An antibody Fv against a Rieske domain-containing protein

A lone tryptophan marks this site on the target, a Rieske domain-containing protein from Alcanivoracaceae. It sits on a strand, in a surface that also offers arginines, leucines, a short helix and a histidine-bearing loop. All the complexes here are computer models, and the binding outcomes are predicted from them, not measured.

The target sequence: MTRGAFLFQRLLRLDQLHDGLKARFRLGRHELLLVCVGTEVFILDARCPHAGADLGRGSLSGYQLRCPGHGQTFDVRAGGRAGQPARYPVVYDGQWLGVEL

The starting Fv: VH: QVQLVQSGAEVKKPGSSVKVSCKASGGSIFFLYFNWVRQAPGQGLEWMGGILSNVGIANYAQKFQGRVTITADKSTSTAYMELSSLRSEDTAVYYCARPMGRPTPDGEPKHVWGQGTTVTVSS VL: QSVLTQPPSASGTPGQRVTISCSGSSSNIDDFSVNWYQQLPGTAPKLLIYDNKIQMSGVPDRFSGSKSGTSASLAISGLQSEDEADYYCAADDDIQNSYVFGGGIKLTVL

Predicted starting complex, target first:
Amino acid sequence: MTRGAFLFQRLLRLDQLHDGLKARFRLGRHELLLVCVGTEVFILDARCPHAGADLGRGSLSGYQLRCPGHGQTFDVRAGGRAGQPARYPVVYDGQWLGVEL
Amino acid sequence: QVQLVQSGAEVKKPGSSVKVSCKASGGSIFFLYFNWVRQAPGQGLEWMGGILSNVGIANYAQKFQGRVTITADKSTSTAYMELSSLRSEDTAVYYCARPMGRPTPDGEPKHVWGQGTTVTVSS
Amino acid sequence: QSVLTQPPSASGTPGQRVTISCSGSSSNIDDFSVNWYQQLPGTAPKLLIYDNKIQMSGVPDRFSGSKSGTSASLAISGLQSEDEADYYCAADDDIQNSYVFGGGIKLTVL
């Protein structure tokens, strides 16, 4: 499998982070959802793995992210596992938080 | 309502160090990133650096690299700024803050400033 | 010298419009949001305008921000005596890898 080049993509300035943050980003073909639970930050695919509903329009309660399409909840800590939204490692660079895509 | 409460005023001799504390208090949950900004008498605002408390990553303005150390204790919601090799030009009010660099997609920027800590450096 | 340049002072009379400038570069104002801070004597700065032009809650409509290329402006219409303060622009800077403030401008209401 051929790997493409990875580039750091800025999402948020670090001082924008707060508990309960839920923010959607579009980076080219990627639609990402950043959620902050306490001091933990998760970056997920914004599209529900079932029917592609926009998880950014769902509700977040603790670690539970509710899909607006079917009402199914996902534990954001389980992101990247089978049947869960894809998860992207959080990268820190200077004053910025982002991803390498 | 969240408040940032800073340690009290300090008088220091040239060549010494000062450590200023900043505690988040009130009904708030977390401060993940603390900024430090100083203002010398009659002068403008100057960003010194900041710290992401959940991972302990500190960032410094180039001017202060090597003289400033910023730390945090997540368990007490407290950040610290230590400035070494003090000179009279370091006489200033030191603020901890979230001055806001850009808005978050979920609403109006979260911002708050501490009351400031006056540090006087005199011989 | 500050990376963001502001004139050191400006003045106006009550009822007039004053414009406060901020000059930067491609590494800051061109690429990043500009914020404006008001500082009354003896107080901490207060965020007035964020994301170039959006007023914080409680800020009068007579305060407006704008940005064009590497320059930003804060306009105050219907100038009032309580507007006498120091004003700072601020933005991220990619070369400094920092948040930078302009040198500040003292606004006097005559």

HC and LC mark the binder's heavy and light chains, and residues without either prefix belong to the target. Numbering is sequential along each chain.

The first mutant has glutamine in place of HC Met100, a CDR-H3 residue that only grazes Asp15 in the target's helix. It is predicted to bind worse. No reliable pose emerges, and so faint an original contact does not explain the loss.

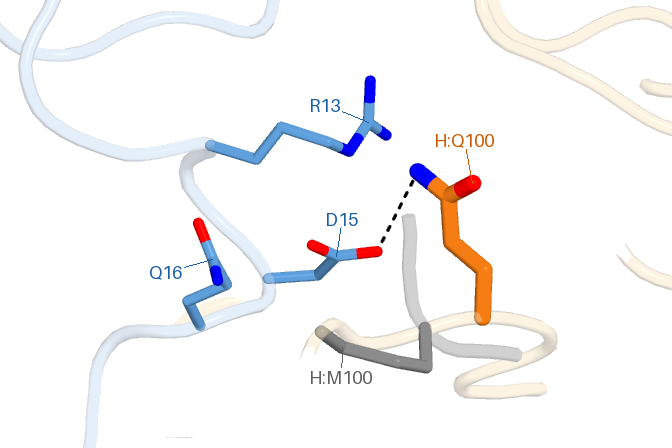
Glutamine (orange) in place of HC Met100 (gray), with target Arg13, Asp15 and Gln16 in blue. In every panel, a dashed line is a polar contact in that particular model; the description keeps to bonds found in a majority of the models.

Next come valine in place of HC Leu52, which rests on Leu14 and Tyr92, and arginine in place of HC Pro99, which brushes Asp15. The pair is predicted to weaken binding greatly, and the pose is uncertain. Valine may fall short of the hydrophobic patch, or losing proline may loosen CDR-H3.

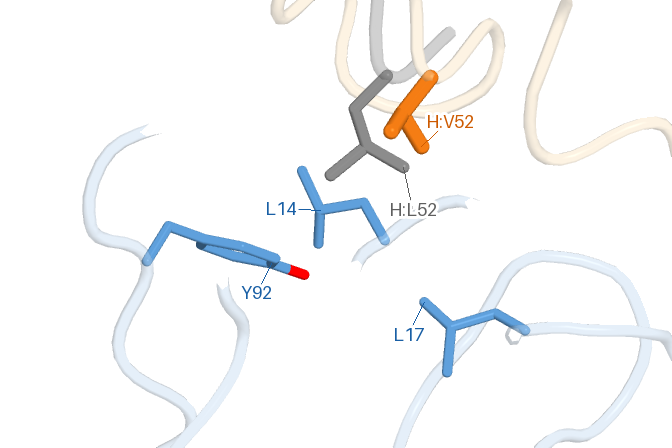
Valine in place of HC Leu52, with target Leu14, Leu17 and Tyr92.

HC Asp106 hydrogen-bonds to His18 and lies against Leu21. With tyrosine in its place, the Fv is predicted to bind worse. The ring cannot be placed reliably, but a short carboxylate plausibly suits the histidine better.

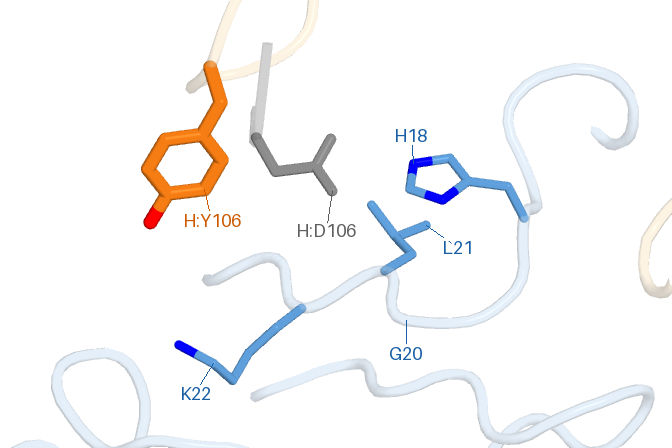
Tyrosine in place of HC Asp106, with target His18, Gly20, Leu21 and Lys22.

One mutant puts leucine in place of HC Tyr33, which covers Leu14 and Asp15, and glutamine in place of HC Thr104, which meets Gln16 and Leu21. It also has threonine in place of LC Asp92 and glutamate in place of LC Asp94, the salt-bridge partners of Arg13 and Arg10 respectively. It is predicted to bind far worse and finds no convincing pose. Lost aromatic packing and disturbed charge pairing are both possible causes.

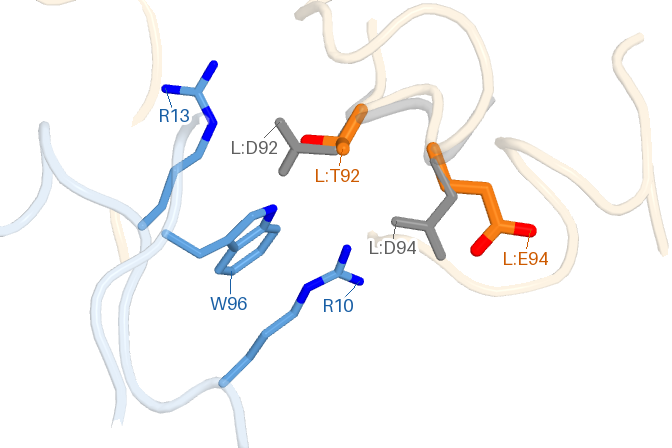
Threonine in place of LC Asp92 and glutamate in place of LC Asp94, overlaid on the earlier pose, with target Arg10, Arg13 and Trp96.

Leucine in place of HC Tyr33 returns with glutamate in place of HC Ile57, lysine in place of HC Arg98 and leucine in place of LC Phe32. The isoleucine touches Tyr92, the arginine hydrogen-bonds to the backbone of Asp15 and Leu17, and the phenylalanine leans on Trp96. Together they are predicted to weaken binding sharply. The geometry is unresolved; removing aromatic rings may hurt, but no single mutation can be blamed.

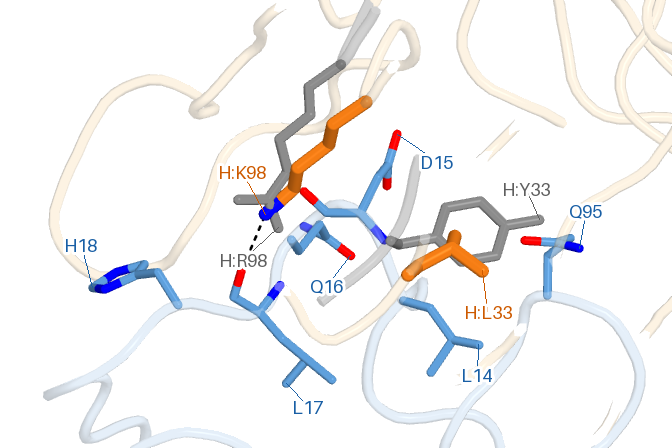
Leucine in place of HC Tyr33 and lysine in place of HC Arg98, with target Leu14, Asp15 and Leu17.

Tyrosine in place of HC Arg98 changes that same hydrogen-bond donor, now alongside aspartate in place of HC Arg102, which touches Trp96 and bonds through its backbone to Gln16. This mutant is predicted to bind worse. It has no dependable pose, though stripping positive charge from a loop near Asp15 could be unfavorable.

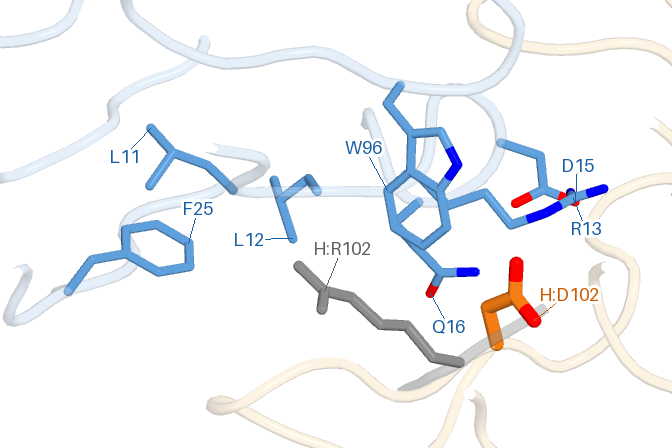
Aspartate in place of HC Arg102, overlaid on the earlier pose, with target Asp15, Gln16 and Trp96.

In CDR-H2, lysine in place of HC Val55, which scarcely reaches Tyr92, is predicted to strengthen binding. The lysine lies against the tyrosine, probably because its long methylene chain spans a gap that valine cannot. Although HC Phe30 loses touch with Thr39, this becomes the best design so far, and the lysine is carried forward.

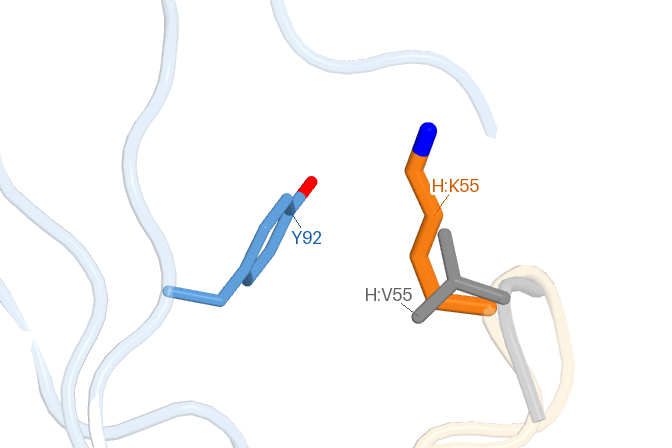
Lysine in place of HC Val55, with target Tyr92.

On that background, valine in place of HC Tyr33 and glutamate in place of HC Asp106 alter the partners of the target's helix and of His18 and Leu21. The result is predicted to bind much worse, with no settled pose. The lost ring and the longer acid may each contribute.

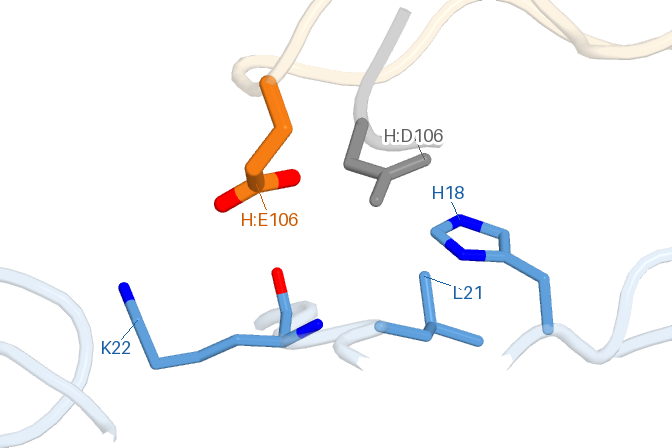
Glutamate in place of HC Asp106, overlaid on the earlier pose, with target His18, Leu21 and Lys22.

Glycine in place of HC Asp106, again opposite His18 and Leu21, is predicted to weaken binding. Glycine makes no lasting contact, HC Pro103 loses a backbone hydrogen bond to Gln16, and HC Pro105 leaves Ala23. The aspartate seems to help position this stretch of CDR-H3.

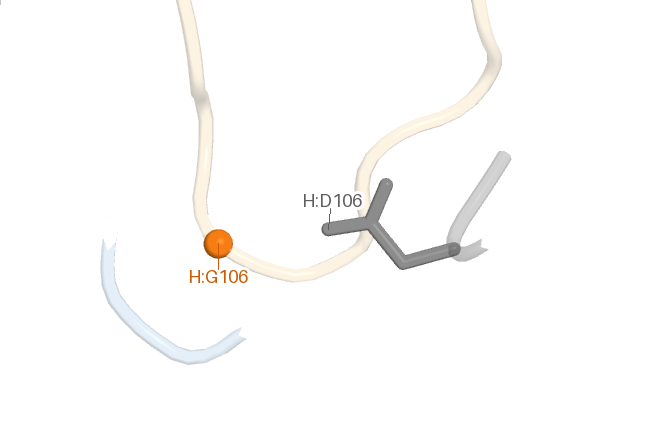
Glycine in place of HC Asp106, with the old binder overlaid on the new pose and no target residue close enough to draw.

Its neighbor, HC Gly107, has no stable target contact. With aspartate in its place, the Fv is predicted to bind worse. The new acid hydrogen-bonds to His18, but HC Asp106 gives up His18 and Leu21, and HC Pro105 gives up Ala23. The exchange apparently costs more than it returns.

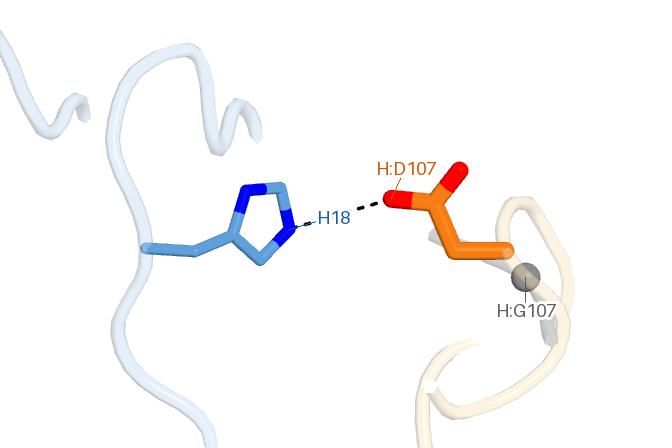
Aspartate in place of HC Gly107, with target His18.

The next mutant has tyrosine in place of HC Phe30, which touches Asp19 and Gly38, and isoleucine in place of HC Leu32, which touches Leu17 and Thr39. It adds proline in place of LC Met56, which has no regular target partner, and phenylalanine in place of LC Asp92, which pairs with Arg13. It is predicted to bind better, and all four mutations are kept.

LC Phe92 trades the salt bridge for packing against Arg13 and Trp96, HC Ile32 adds His18, and HC Tyr30 retains Asp19. HC Arg102 gains Leu12 and a backbone hydrogen bond to His18, while the links from HC Pro103 to Gln16, HC Pro105 to Ala23 and HC Asp106 to His18 disappear. Broader packing may explain the gain, but the credit cannot be divided.

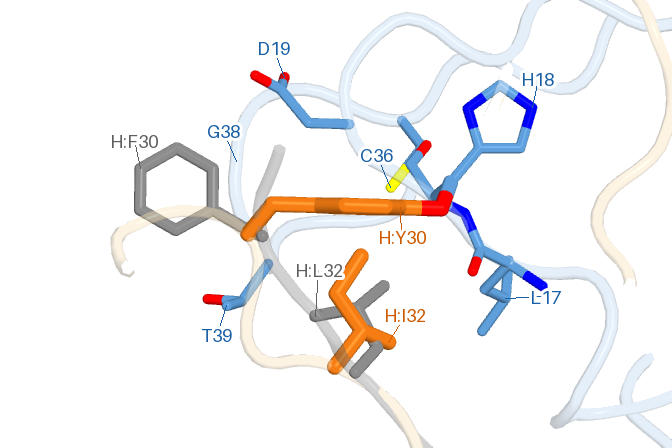
Isoleucine in place of HC Leu32 and tyrosine in place of HC Phe30, with target Leu17, His18, Asp19 and Thr39.

Valine in place of LC Phe32 and glycine in place of LC Asp94 change the partners of Trp96 and Arg10. They are predicted to weaken binding. Valine merely skims Arg13 and glycine holds nothing. New contacts from HC Ile57 to Leu14 and LC Phe92 to Gln95 seem not to repay the lost ring and salt bridge.

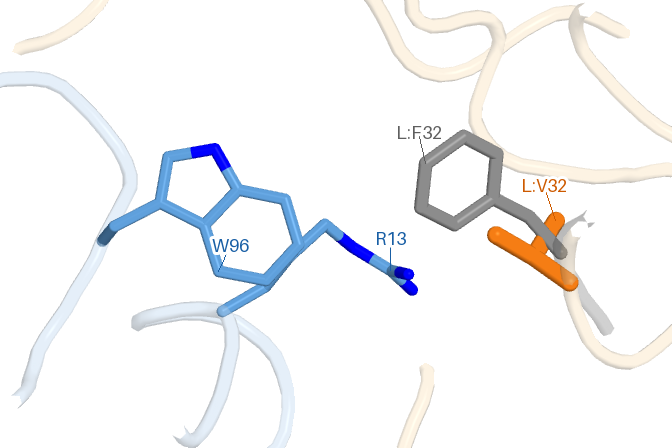
Valine in place of LC Phe32, with target Arg13 and Trp96.

Aspartate in place of HC Gly107, still without a steady contact, is now tried on the best design so far. This mutant is predicted to bind worse. The acid hardly reaches His18, and HC Ile32 loses Leu17, His18 and Thr39 as HC Phe31 takes up Leu17, His18 and Cys36. In both backgrounds, the mutation appears to unsettle contacts around the histidine.

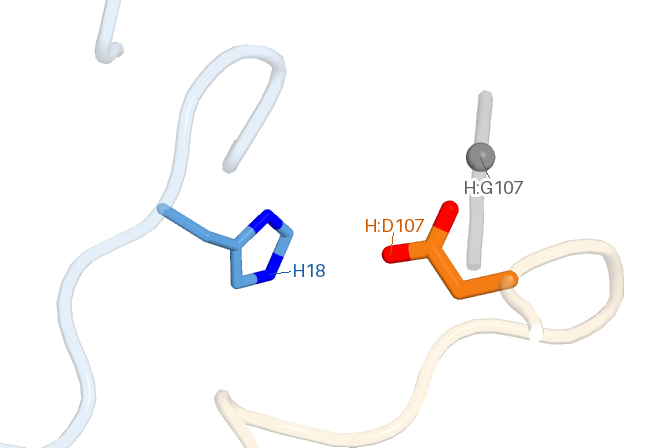
Aspartate in place of HC Gly107, shown with target His18.

HC Asn54 sits against Thr39 and hydrogen-bonds to its backbone. Glutamate in its place is predicted to weaken binding severely. No trustworthy pose results; a longer, charged side chain may fit poorly so near the target's main chain.

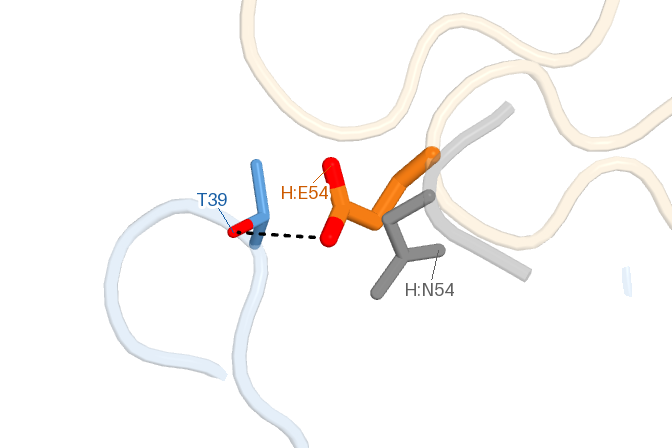
Glutamate in place of HC Asn54, with target Thr39.

Serine in place of HC Asn54 revisits the Thr39 contact, together with proline in place of HC Met100, which grazes Asp15 and Gln16. This mutant is predicted to bind far better and becomes the best design so far. Serine stays against Thr39 without the hydrogen bond, proline brushes His18, HC Ile57 gains Leu14, and LC Phe92 gains Gln95. The smaller side chain may let CDR-H2 settle, or proline may stiffen CDR-H3; neither is tested alone.

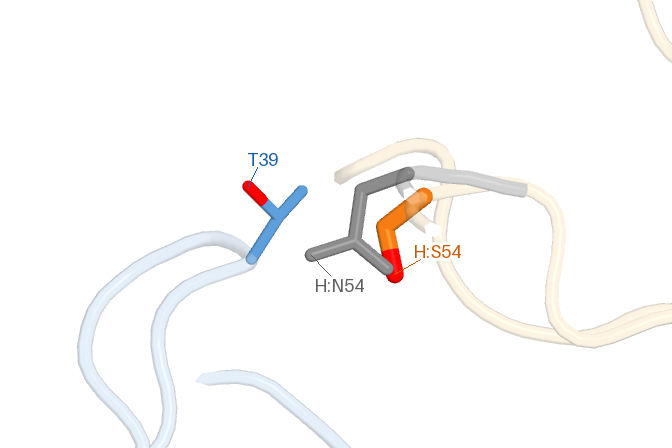
Serine in place of HC Asn54, with target Thr39.

Another mutant combines histidine in place of HC Tyr33, serine in place of HC Arg102, leucine in place of HC Pro103 and isoleucine in place of HC Thr104. The tyrosine covers Leu14 and Asp15, the arginine now spans Leu12, Leu21, Ala23 and Phe25, and the proline skims Leu21. The threonine hydrogen-bonds to the backbone of Gly20 and Lys22. The set is predicted to weaken binding greatly and leaves the pose in doubt. Serine's short reach and isoleucine's lack of a hydroxyl are plausible contributors.

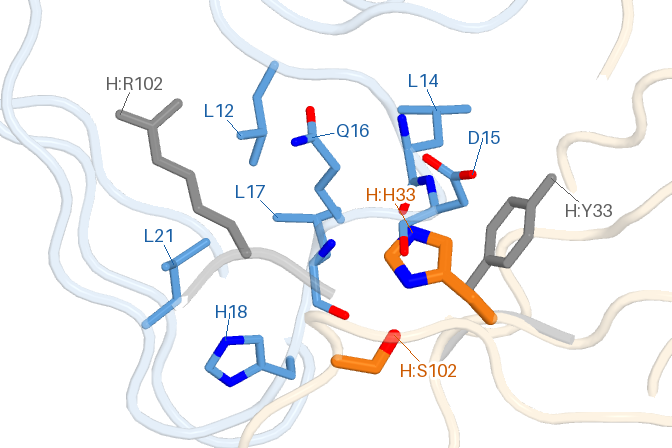
Serine in place of HC Arg102 and histidine in place of HC Tyr33, overlaid on the earlier pose, with target Leu12, Leu14, Asp15 and Leu21.

HC Asn59 lies against Gly94 and Gln95 and hydrogen-bonds to the Gly94 backbone. With leucine in its place, the Fv is predicted to bind about as well, and asparagine stays. Leucine keeps the packing without the bond, while HC Ile57 loses Leu14, suggesting that shape matters more here than polarity.

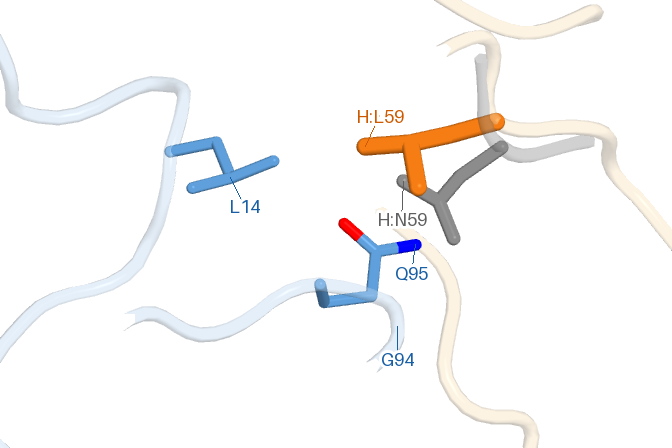
Leucine in place of HC Asn59, with target Leu14, Gly94 and Gln95.

The best design overall carries HC Tyr30, HC Ile32, HC Ser54, HC Lys55, HC Pro100, LC Pro56 and LC Phe92. It is predicted to bind far better than the start, with a confidently modeled interface.

Its sequence: VH: QVQLVQSGAEVKKPGSSVKVSCKASGGSIYFIYFNWVRQAPGQGLEWMGGILSSKGIANYAQKFQGRVTITADKSTSTAYMELSSLRSEDTAVYYCARPPGRPTPDGEPKHVWGQGTTVTVSS VL: QSVLTQPPSASGTPGQRVTISCSGSSSNIDDFSVNWYQQLPGTAPKLLIYDNKIQPSGVPDRFSGSKSGTSASLAISGLQSEDEADYYCAAFDDIQNSYVFGGGIKLTVL

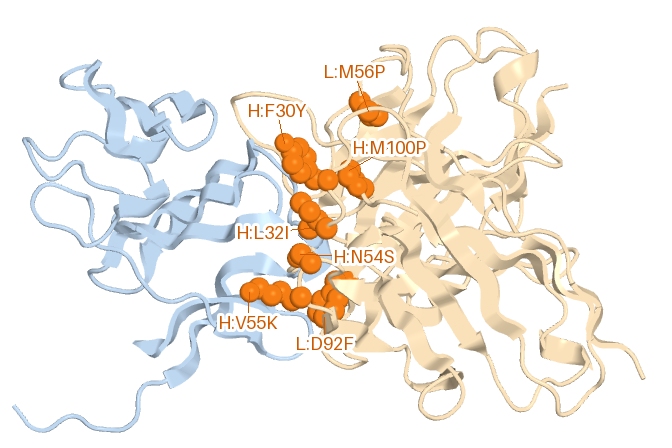
The final complex, with the target pale blue, the binder pale orange and the mutated side chains as orange spheres.

The predictions favor a binder that covers the target's aromatic and leucine surfaces. Trp96 takes rings at LC 32 and LC 92, with aspartate at LC 94 pairing with Arg10. Leu14 and Tyr92 between them take HC Tyr33, HC Leu52, HC Ile57 and the long chain of HC Lys55, the only gain traced to a single mutation. Thr39 is met by an aliphatic residue at HC 32 and a small one at HC 54. In CDR-H3, HC Arg102 supplies reach across the strands and HC Thr104 a hydroxyl for the target's backbone.

They disfavor glutamate at HC 54, aspartate at HC 107, glutamine at HC 100 and, at least in the earlier designs, tyrosine or glycine at HC 106. Replacing HC Tyr33, HC Arg98, HC Arg102 or LC Phe32 also looks risky, though that evidence comes only from combined mutations.